# A nanobody against a Nitrosomonadales cyclic nucleotide-binding protein

The target is a cyclic nucleotide-binding protein from unclassified Nitrosomonadales.

Target sequence: MDLVELFRHQVDLQTVPAGQVLFKEGERGNFMYVLMSGTAEIIIHNRVMETAVAGTIVGEMAIIDDNARSATVVAKSDCKFLPIERERFNFLVQRKPEFALHVMRVMVDRLRRTDAAL

Starting nanobody, numbered sequentially along the chain: QVQLQESGGGLVQPGGSLRLSCSASGSIFSIIKMGWYRQALGKQRELVANIYSSGSTNYIDSVKGRFTISRDNAKNMVYLQMNSLKPEDTAVYFCNAIAWDGDEPFTTYPYWGQGTQVTVSS

Folding the sequences together gives this model.
Amino acid sequence: MDLVELFRHQVDLQTVPAGQVLFKEGERGNFMYVLMSGTAEIIIHNRVMETAVAGTIVGEMAIIDDNARSATVVAKSDCKFLPIERERFNFLVQRKPEFALHVMRVMVDRLRRTDAAL
Amino acid sequence: QVQLQESGGGLVQPGGSLRLSCSASGSIFSIIKMGWYRQALGKQRELVANIYSSGSTNYIDSVKGRFTISRDNAKNMVYLQMNSLKPEDTAVYFCNAIAWDGDEPFTTYPYWGQGTQVTVSS
């Protein structure tokens, strides 16, 4: 699923300049994000776990289980993020269930990378 | 479709206060975010403040501490409380909403009110 193409007609993206933090591990948050342009790093316990590129989802766990942020996301270049809060997420899933399957695949891939690093 | 109606603009002395109101009607539960933009004569329209349905807010630096955006979900209203007004705040203020259309939450559209004039002069 090409999320950049799917969300190409967004008029309200959040800009995060290079070196700035989108959110920190341990924070409370009501949004997940799609990285629409730029590159970012996903950091857990001071380790870079993933480099995020356009189309990458971040912050999905806080939307799904209503817990604190499990990672820090830092812009490596100037980034534009699409914020998606819980109500919109629920409606996107209702209208396009493949979106939910995509989010689940992202979570499975991240879980498998974490298991492989143990 | 979302329709927006502003009110509360006017003429005020420097240091004074105004409260702008914006009512939303139509497909209101498709609204992701509402906000206020302003356009001074001969300048481009600029963001002033946003509020998401979650209650999260964002302000431009020049209005932080002076302006407060709030919403009343029961009335489908968004407010901009403007305190300590300066001549530089003189502009037409537009209510804005970002919403999706119909059953397609993957595409969003901006909706605009007609604008309300705010004039700050001695």
């Amino acid at each position: 699923m090409d999320l950049v193409e799917l969300f190409r007609h967004q008029v309200d993206l959040q800009t995060v300049p290079a070196g700035q933090v989108l959110f920190k591990e341990g924070e409370r948050g009501n949004f997940m994000y799609v990285l629409m342009s730029g590159t970012a790093e996903i950091i857990i316990h001071n380790r870079v776990m993933e480099t995020a590129v356009a189309g990458t989802i971040v912050g999905e766990m806080a939307i799904i289980d209503d817990n604190a942020r499990s990672a820090t996301v830092v812009a490596k270049s100037d980034c534009k993020f699409l914020p998606i809060e819980r109500e919109r997420f629920n409606f996107l899933v209702q209208r396009k269930p493949e979106f939910a399957l995509h989010v689940m695949r992202v979570m499975v891939d991240r879980l498998r990378r974490t298991d492989a690093a143990l | 479709q979302v329709q927006l109606q502003e009110s509360g603009g006017g003429l005020v002395q420097p240091g004074g206060s105004l409260r702008l109101s914006c009512s939303a009607s139509g497909s209101i539960f498709s609204i992701i975010k509402m906000g206020w933009y302003r356009q001074a004569l001969g300048k481009q329209r600029e963001l002033v403040a946003n509020i998401y349905s979650s209650g999260s807010t964002n302000y431009i630096d020049s209005v932080k501490g002076r302006f407060t955006i709030s919403r009343d979900n029961a009335k489908n209203m968004v407010y901009l409380q403007m305190n300590s007004l300066k001549p530089e705040d003189t502009a037409v203020y537009f209510c804005n909403a970002i919403a999706w259309d119909g059953d397609e939450p993957f595409t969003t559209y901006p909706y605009w009110g007609q604008g309300t004039q705010v004039t700050v002069s001695s």

All structures and effects on binding described here are computed, not measured.

## CDR3 along the target's H9–D12 loop

Trial 1. Under the P110→A substitution, interaction with the target is predicted to be favoured. In the binder's CDR3, the proline rests against target V11, whereas the alanine only grazes it. Less contact hardly explains a gain, though removing the proline ring may let the neighbouring backbone settle more comfortably. A110 is carried forward.

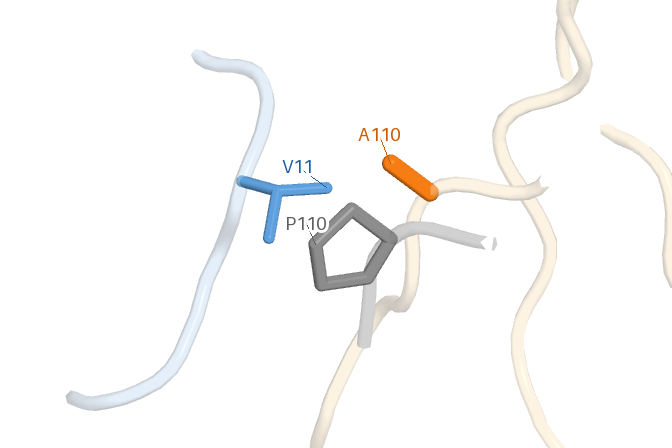
P110→A beside target V11, with the old side chain in gray, the new one in orange and target residues in blue. The close-ups each come from a single predicted structure, whose polar contacts are dashed; the text follows the consensus of the predictions, so the two can differ.

Trial 2. Once S53→R + S56→T + T107→S + T108→D are in the sequence, predicted affinity is higher. Like the threonine before it, D108 hydrogen-bonds to the backbone of target H9 and V11. It gives up a hydrogen bond to Q10 and sits near the like-charged D12, but adds a salt bridge to target R88.

In CDR2, R53 loses the serine's hydrogen bond to target E85, and position 56 has no consistent partner before or after. Back in CDR3, S107 touches target H9 more lightly than the threonine did. The salt bridge is the most plausible source of the gain, but the substitutions arrive together, and all four are kept.

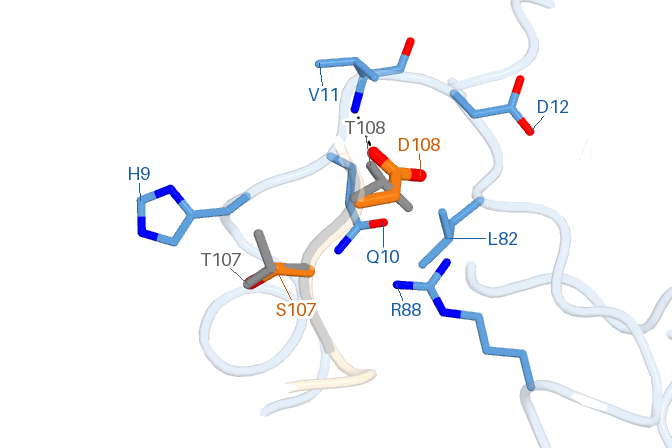
T108→D and T107→S with target H9, Q10, V11, D12 and R88.

## CDR3 against the target's helical face

Trial 3. Binding after I32→A + R53→F + W100→F + Y109→W is predicted to be far weaker. The model cannot place this variant reliably, so there are no new contacts to interpret. In the best design so far, W100 lies against R88 and F91 of the target helix, while I32 in CDR1, R53 and Y109 make only glancing contacts. We cannot tell which substitution does the damage, and none is kept.

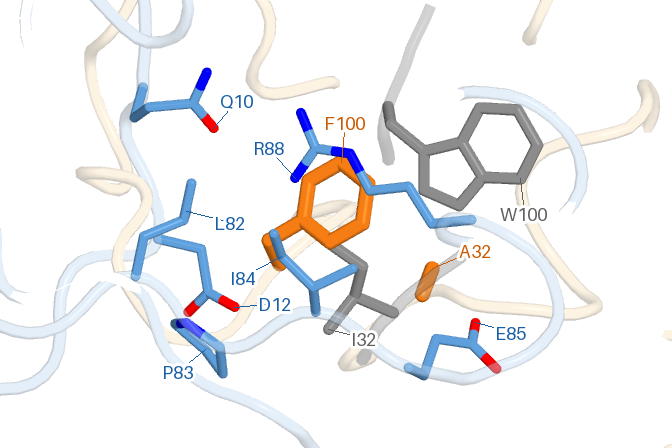
W100→F and I32→A laid onto the earlier design's pose, near target D12, E85 and R88.

Trial 4. Swapped into the best design so far, I98→F + F106→L sharply impairs predicted binding. The binder's F106 sits among target L6, F7, L92, K96 and F99, a largely hydrophobic pocket. Leucine keeps the backbone hydrogen bond to target Q10 but no longer reaches L92 or F99. Meanwhile F98 adds target D12 to the isoleucine's contact with V11. An underfilled pocket is my preferred reading, although crowding at 98 could contribute. Both are dropped.

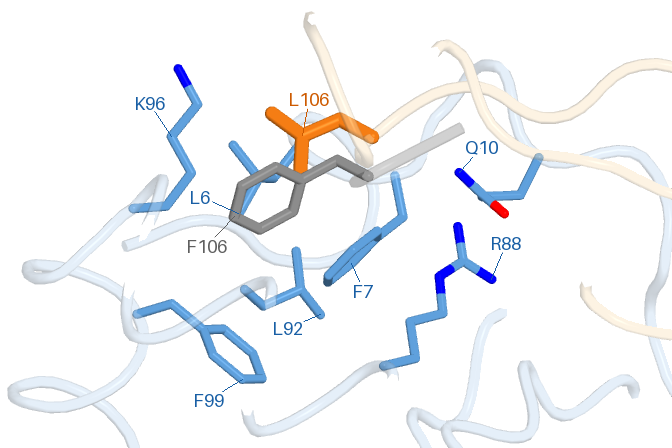
F106→L among target L6, F7, L92, K96 and F99.

Trial 5. For W100→F + G102→I, the prediction is a large improvement over the best design so far. F100 meets the same target residues as the tryptophan, R88 and F91. I102 trades the glycine's backbone hydrogen bond to target R95 for side-chain contact with F91, so that ring now has hydrophobic neighbours at both positions. Elsewhere, binder S30 gains a hydrogen bond to target E87 and Y52 closes against D12, while F106 loses touch with target F99.

Better burial of F91 could explain the gain, though the credit cannot be divided. Both substitutions are carried forward. W100→F was also part of trial 3, so a combination's result says little about any one member.

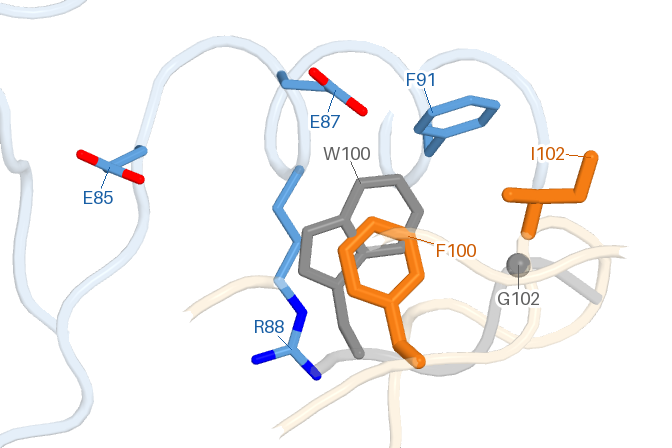
W100→F and G102→I with target E87, R88 and F91.

## CDR1, CDR2 and the edge of CDR3

Trial 6. Consider I32→Y + Y52→A, which is predicted to hurt binding badly. No reliable pose emerges. Beforehand, binder Y52 hydrogen-bonds to target D12 and lays its ring among F31, P83 and E85, none of which a methyl group is likely to reproduce. I32 leans on target R88, where a tyrosine may be too bulky. Either could be responsible, and neither is kept.

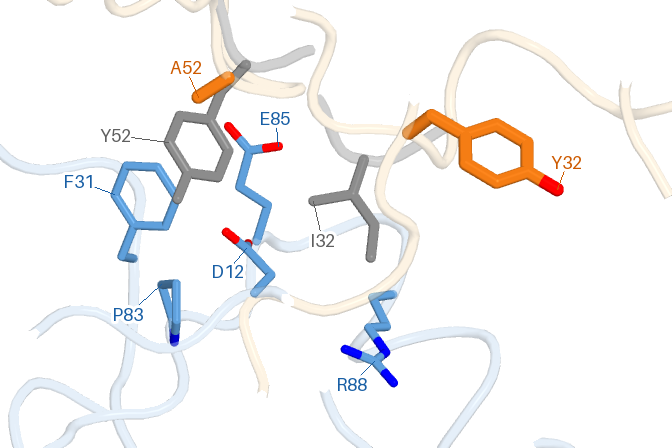
Y52→A and I32→Y laid onto the earlier design's pose, with target D12, F31, P83, E85 and R88.

Trial 7. Under Y109→F, the modelled interaction with the target is essentially unaffected. Either ring at this CDR3 position just brushes target V11, so the hydroxyl appears to contribute little. The tyrosine stays.

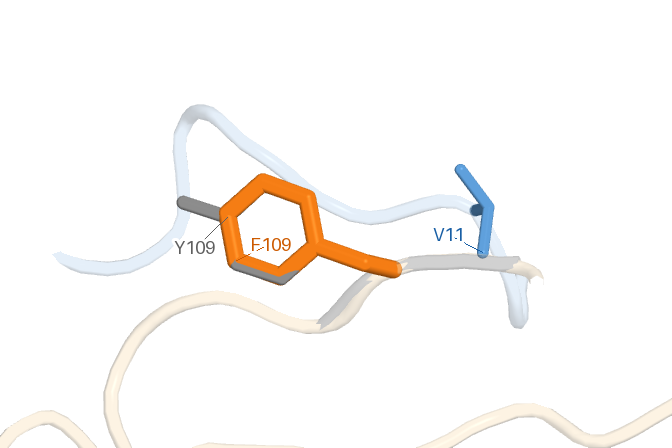
Y109→F beside target V11.

Trial 8. Once Y52→K + R53→K are in place, affinity is expected to be lower. By now the binder's R53 forms a salt bridge with target E87, and K53 preserves it, though with less close contact. K52 loses the tyrosine's hydrogen bond to target D12 and its broad ring contacts, retaining only a light touch on F31. Binder S54 and T56 also lose contacts with target N30, E85 and F31.

A new salt bridge from binder D103 to target R95 does not compensate. The missing ring at 52 is the likelier cause, and the pair is discarded.

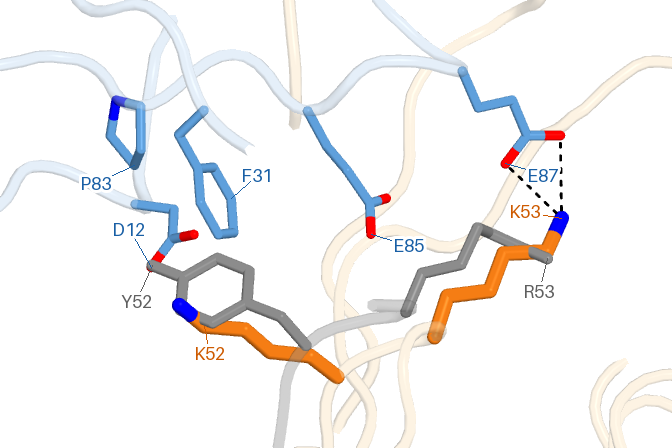
Y52→K and R53→K with target D12, F31, P83, E85 and E87.

Trial 9. Predicted binding after Y109→A is about the same. Alanine skims target V11 much as the tyrosine does, and binder S107 slips off target H9 at no evident cost. Together with trial 7, this suggests that the interface has little use for a ring at 109. Y109 is retained.

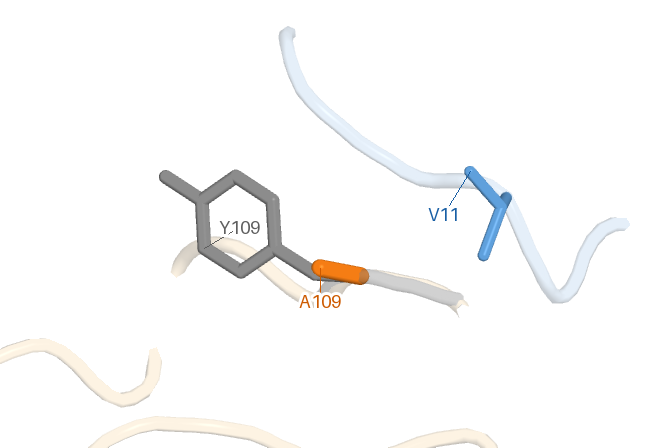
Y109→A beside target V11.

## Around target R88 and F91

Trial 10. Introduced into the best design so far, F100→Y impairs predicted binding. The tyrosine still lies against target R88 and F91, but its hydroxyl finds no hydrogen-bond partner on the target. Further along CDR3, D108 and Y109 gain contact with target H9 as S107 loses it. The contacts give no clear cause, though an unsatisfied polar group at a hydrophobic spot would be costly. F100 stays.

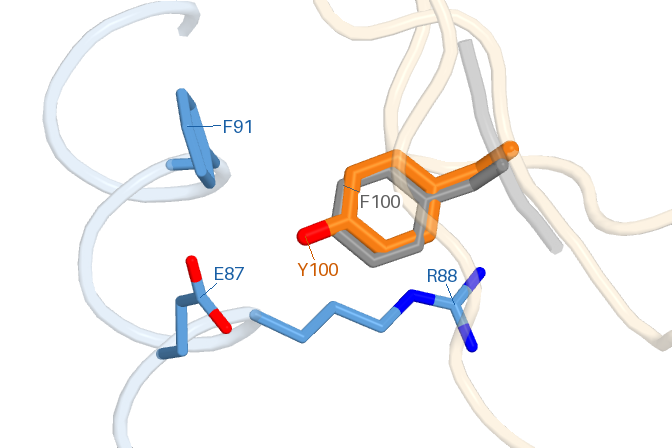
F100→Y with target E87, R88 and F91.

Trial 11. For T56→V + I98→V + I102→E + E104→D, the model predicts a decline from the best design so far. V56 adds target N30 to the existing F31 contact, while the shorter V98 keeps target V11 but loses D12. E102 still touches target F91 and makes a backbone hydrogen bond to R95, as binder D103 loses its own. D104 gives up the glutamate's faint contact with R95.

Putting a carboxylate in place of a hydrophobic group beside F91 is a reasonable suspect, but it is not tested alone. None of these goes forward.

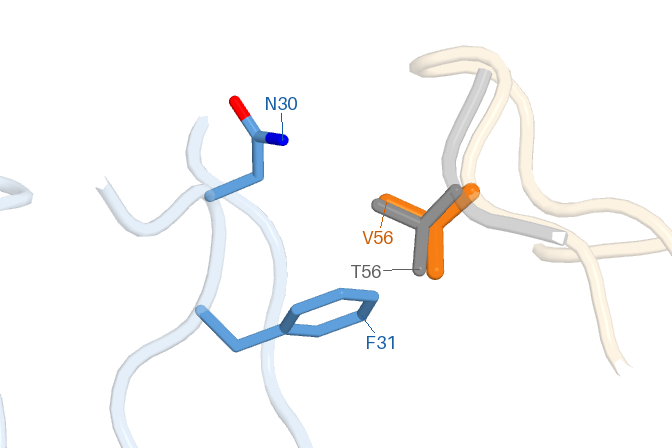
T56→V beside target N30 and F31.

Trial 12. Now take D108→Y, which is predicted to weaken binding greatly. The tyrosine makes plenty of contact, lying against target Q10, D12 and R88 and hydrogen-bonding to R88 and the P83 backbone. But the salt bridge to R88 is gone, as are the hydrogen bonds to the backbone of H9, V11 and D12. Binder I32 also comes away from R88.

This site seems to suit a small polar group that accepts hydrogen bonds from the loop, ideally with a charge to match the arginine. Extra surface does not replace that, and D108 stays.

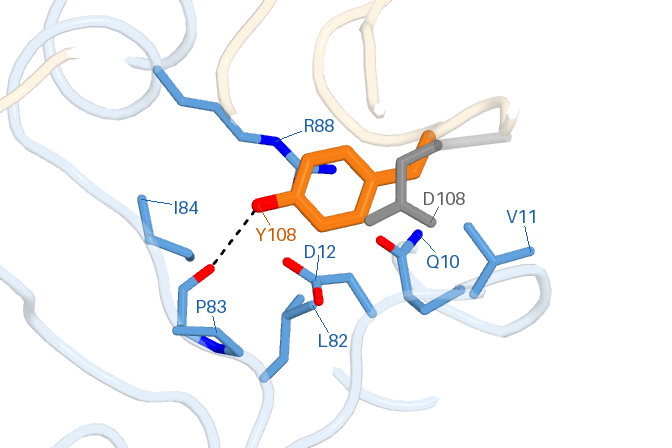
D108→Y with target Q10, V11, D12, P83 and R88.

Trial 13. Under F100→I + S107→L, interaction with the target is predicted to be strongly disfavoured. The immediate partners are unchanged, with I100 against target R88 and F91, and L107 against H9. Further away, binder S30 loses its hydrogen bond to target E87, and Y52 and S54 loosen from D12 and N30. A branched side chain at 100 may seat the binder differently from a flat ring, but L107 could share the blame. Both are set aside.

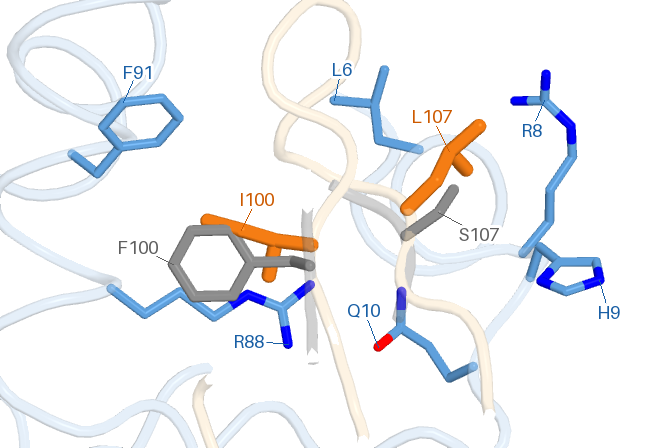
S107→L and F100→I with target H9, Q10, R88 and F91.

Trial 14. Once F100→M is in the sequence, computed affinity is lower. Methionine also reaches target R88 and F91, yet the same CDR1 and CDR2 contacts are lost as in trial 13, this time from a single substitution. I infer that a rigid ring at 100 helps position those loops in a way that a flexible chain does not. The phenylalanine is retained.

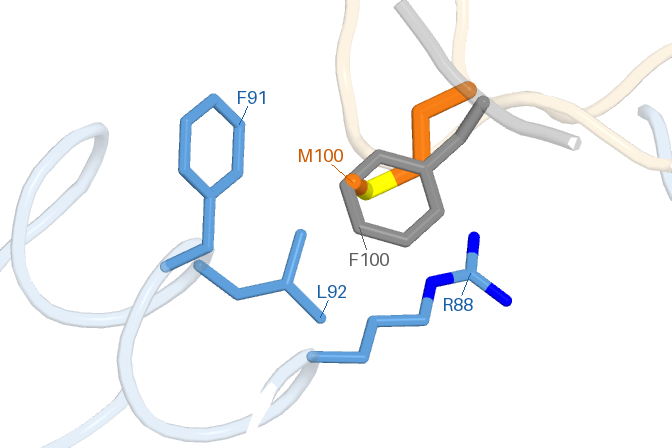
F100→M with target R88, F91 and L92.

Trial 15. Binding after I102→W is expected to be weaker. Tryptophan touches target F91, as isoleucine does, and finds no further partner for its extra bulk. Binder S30 loses its hydrogen bond to target E87, while F106 regains target F99. The larger side chain may shift the binder a little, though the contacts do not settle it. I102 stays.

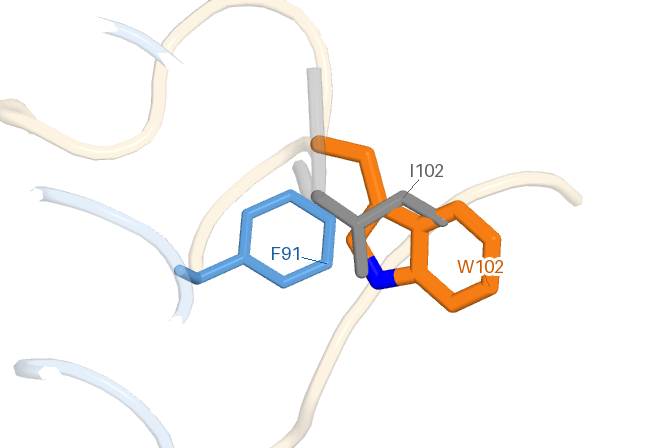
I102→W beside target F91.

Trial 16. Placed in the best design so far, S30→N + I98→L + F100→L + F106→M severely impairs predicted binding. N30 in the binder loses the serine's hydrogen bond to target E87, and L98 keeps target D12 but leaves V11. L100 still meets target R88 and F91. M106, like the leucine in trial 4, falls short of target L92. Binder Y52 also loses its hydrogen bond to D12. Removing both phenylalanine rings probably matters, but the effects cannot be separated, and nothing is kept.

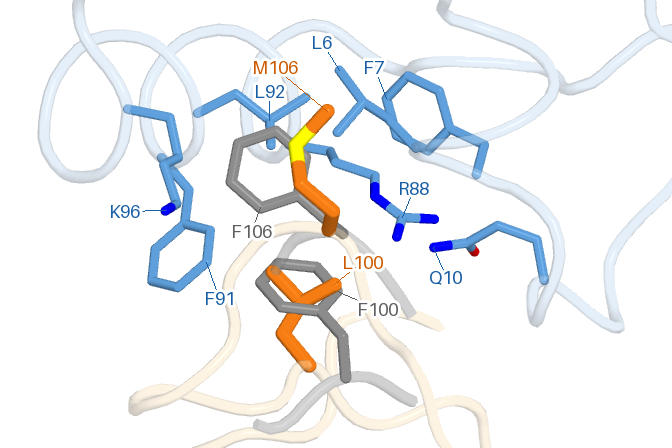
F106→M and F100→L with target L6, F7, R88, F91, L92 and K96.

## The whole interface

The best design overall is the one from trial 5, carrying S53→R + S56→T + W100→F + G102→I + T107→S + T108→D + P110→A. It is predicted to bind far better than the starting nanobody, and its interface is modelled with confidence.

Final sequence: QVQLQESGGGLVQPGGSLRLSCSASGSIFSIIKMGWYRQALGKQRELVANIYRSGTTNYIDSVKGRFTISRDNAKNMVYLQMNSLKPEDTAVYFCNAIAFDIDEPFSDYAYWGQGTQVTVSS

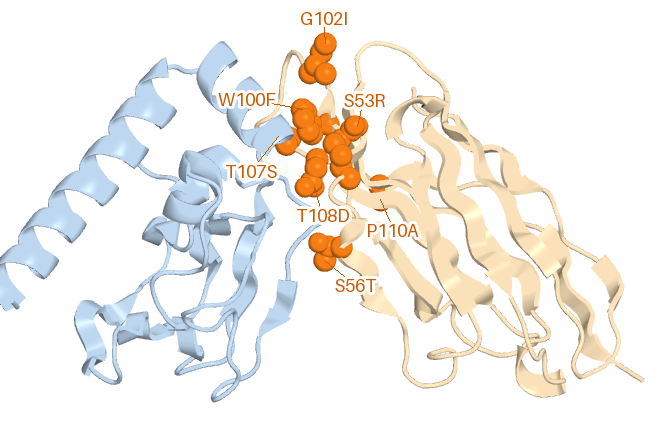
The whole final complex, with the target in pale blue, the binder in pale orange and the side chains that differ from the start as orange spheres.

The predictions favour a CDR3 that covers the target's hydrophobic helical face. That means phenylalanine at 100 against R88 and F91, a moderately sized hydrophobe such as isoleucine at 102, and P105 across F91, L92 and R95. They also favour F106 in the pocket formed by target L6, F7 and L92, and I98 against V11 and D12, although those two positions were changed only in combinations.

The polar anchor they favour is aspartate at 108, which bonds to the backbone of the target's H9–D12 loop and pairs with R88. Around it, the target's acidic residues are met by binder K33 and Y52 at D12, S54 at E85, and S30 and R53 at E87, with the Y52 ring also covering target F31 and P83. Position 109 accepts phenylalanine or alanine, and 110 does better with alanine than proline.

On these predictions, the clearest things to avoid are a bulky ring such as tyrosine at 108, tyrosine or methionine at 100, and tryptophan at 102. Removing the rings at 52 or 106 also looks risky, since every variant that did so is predicted to bind less well.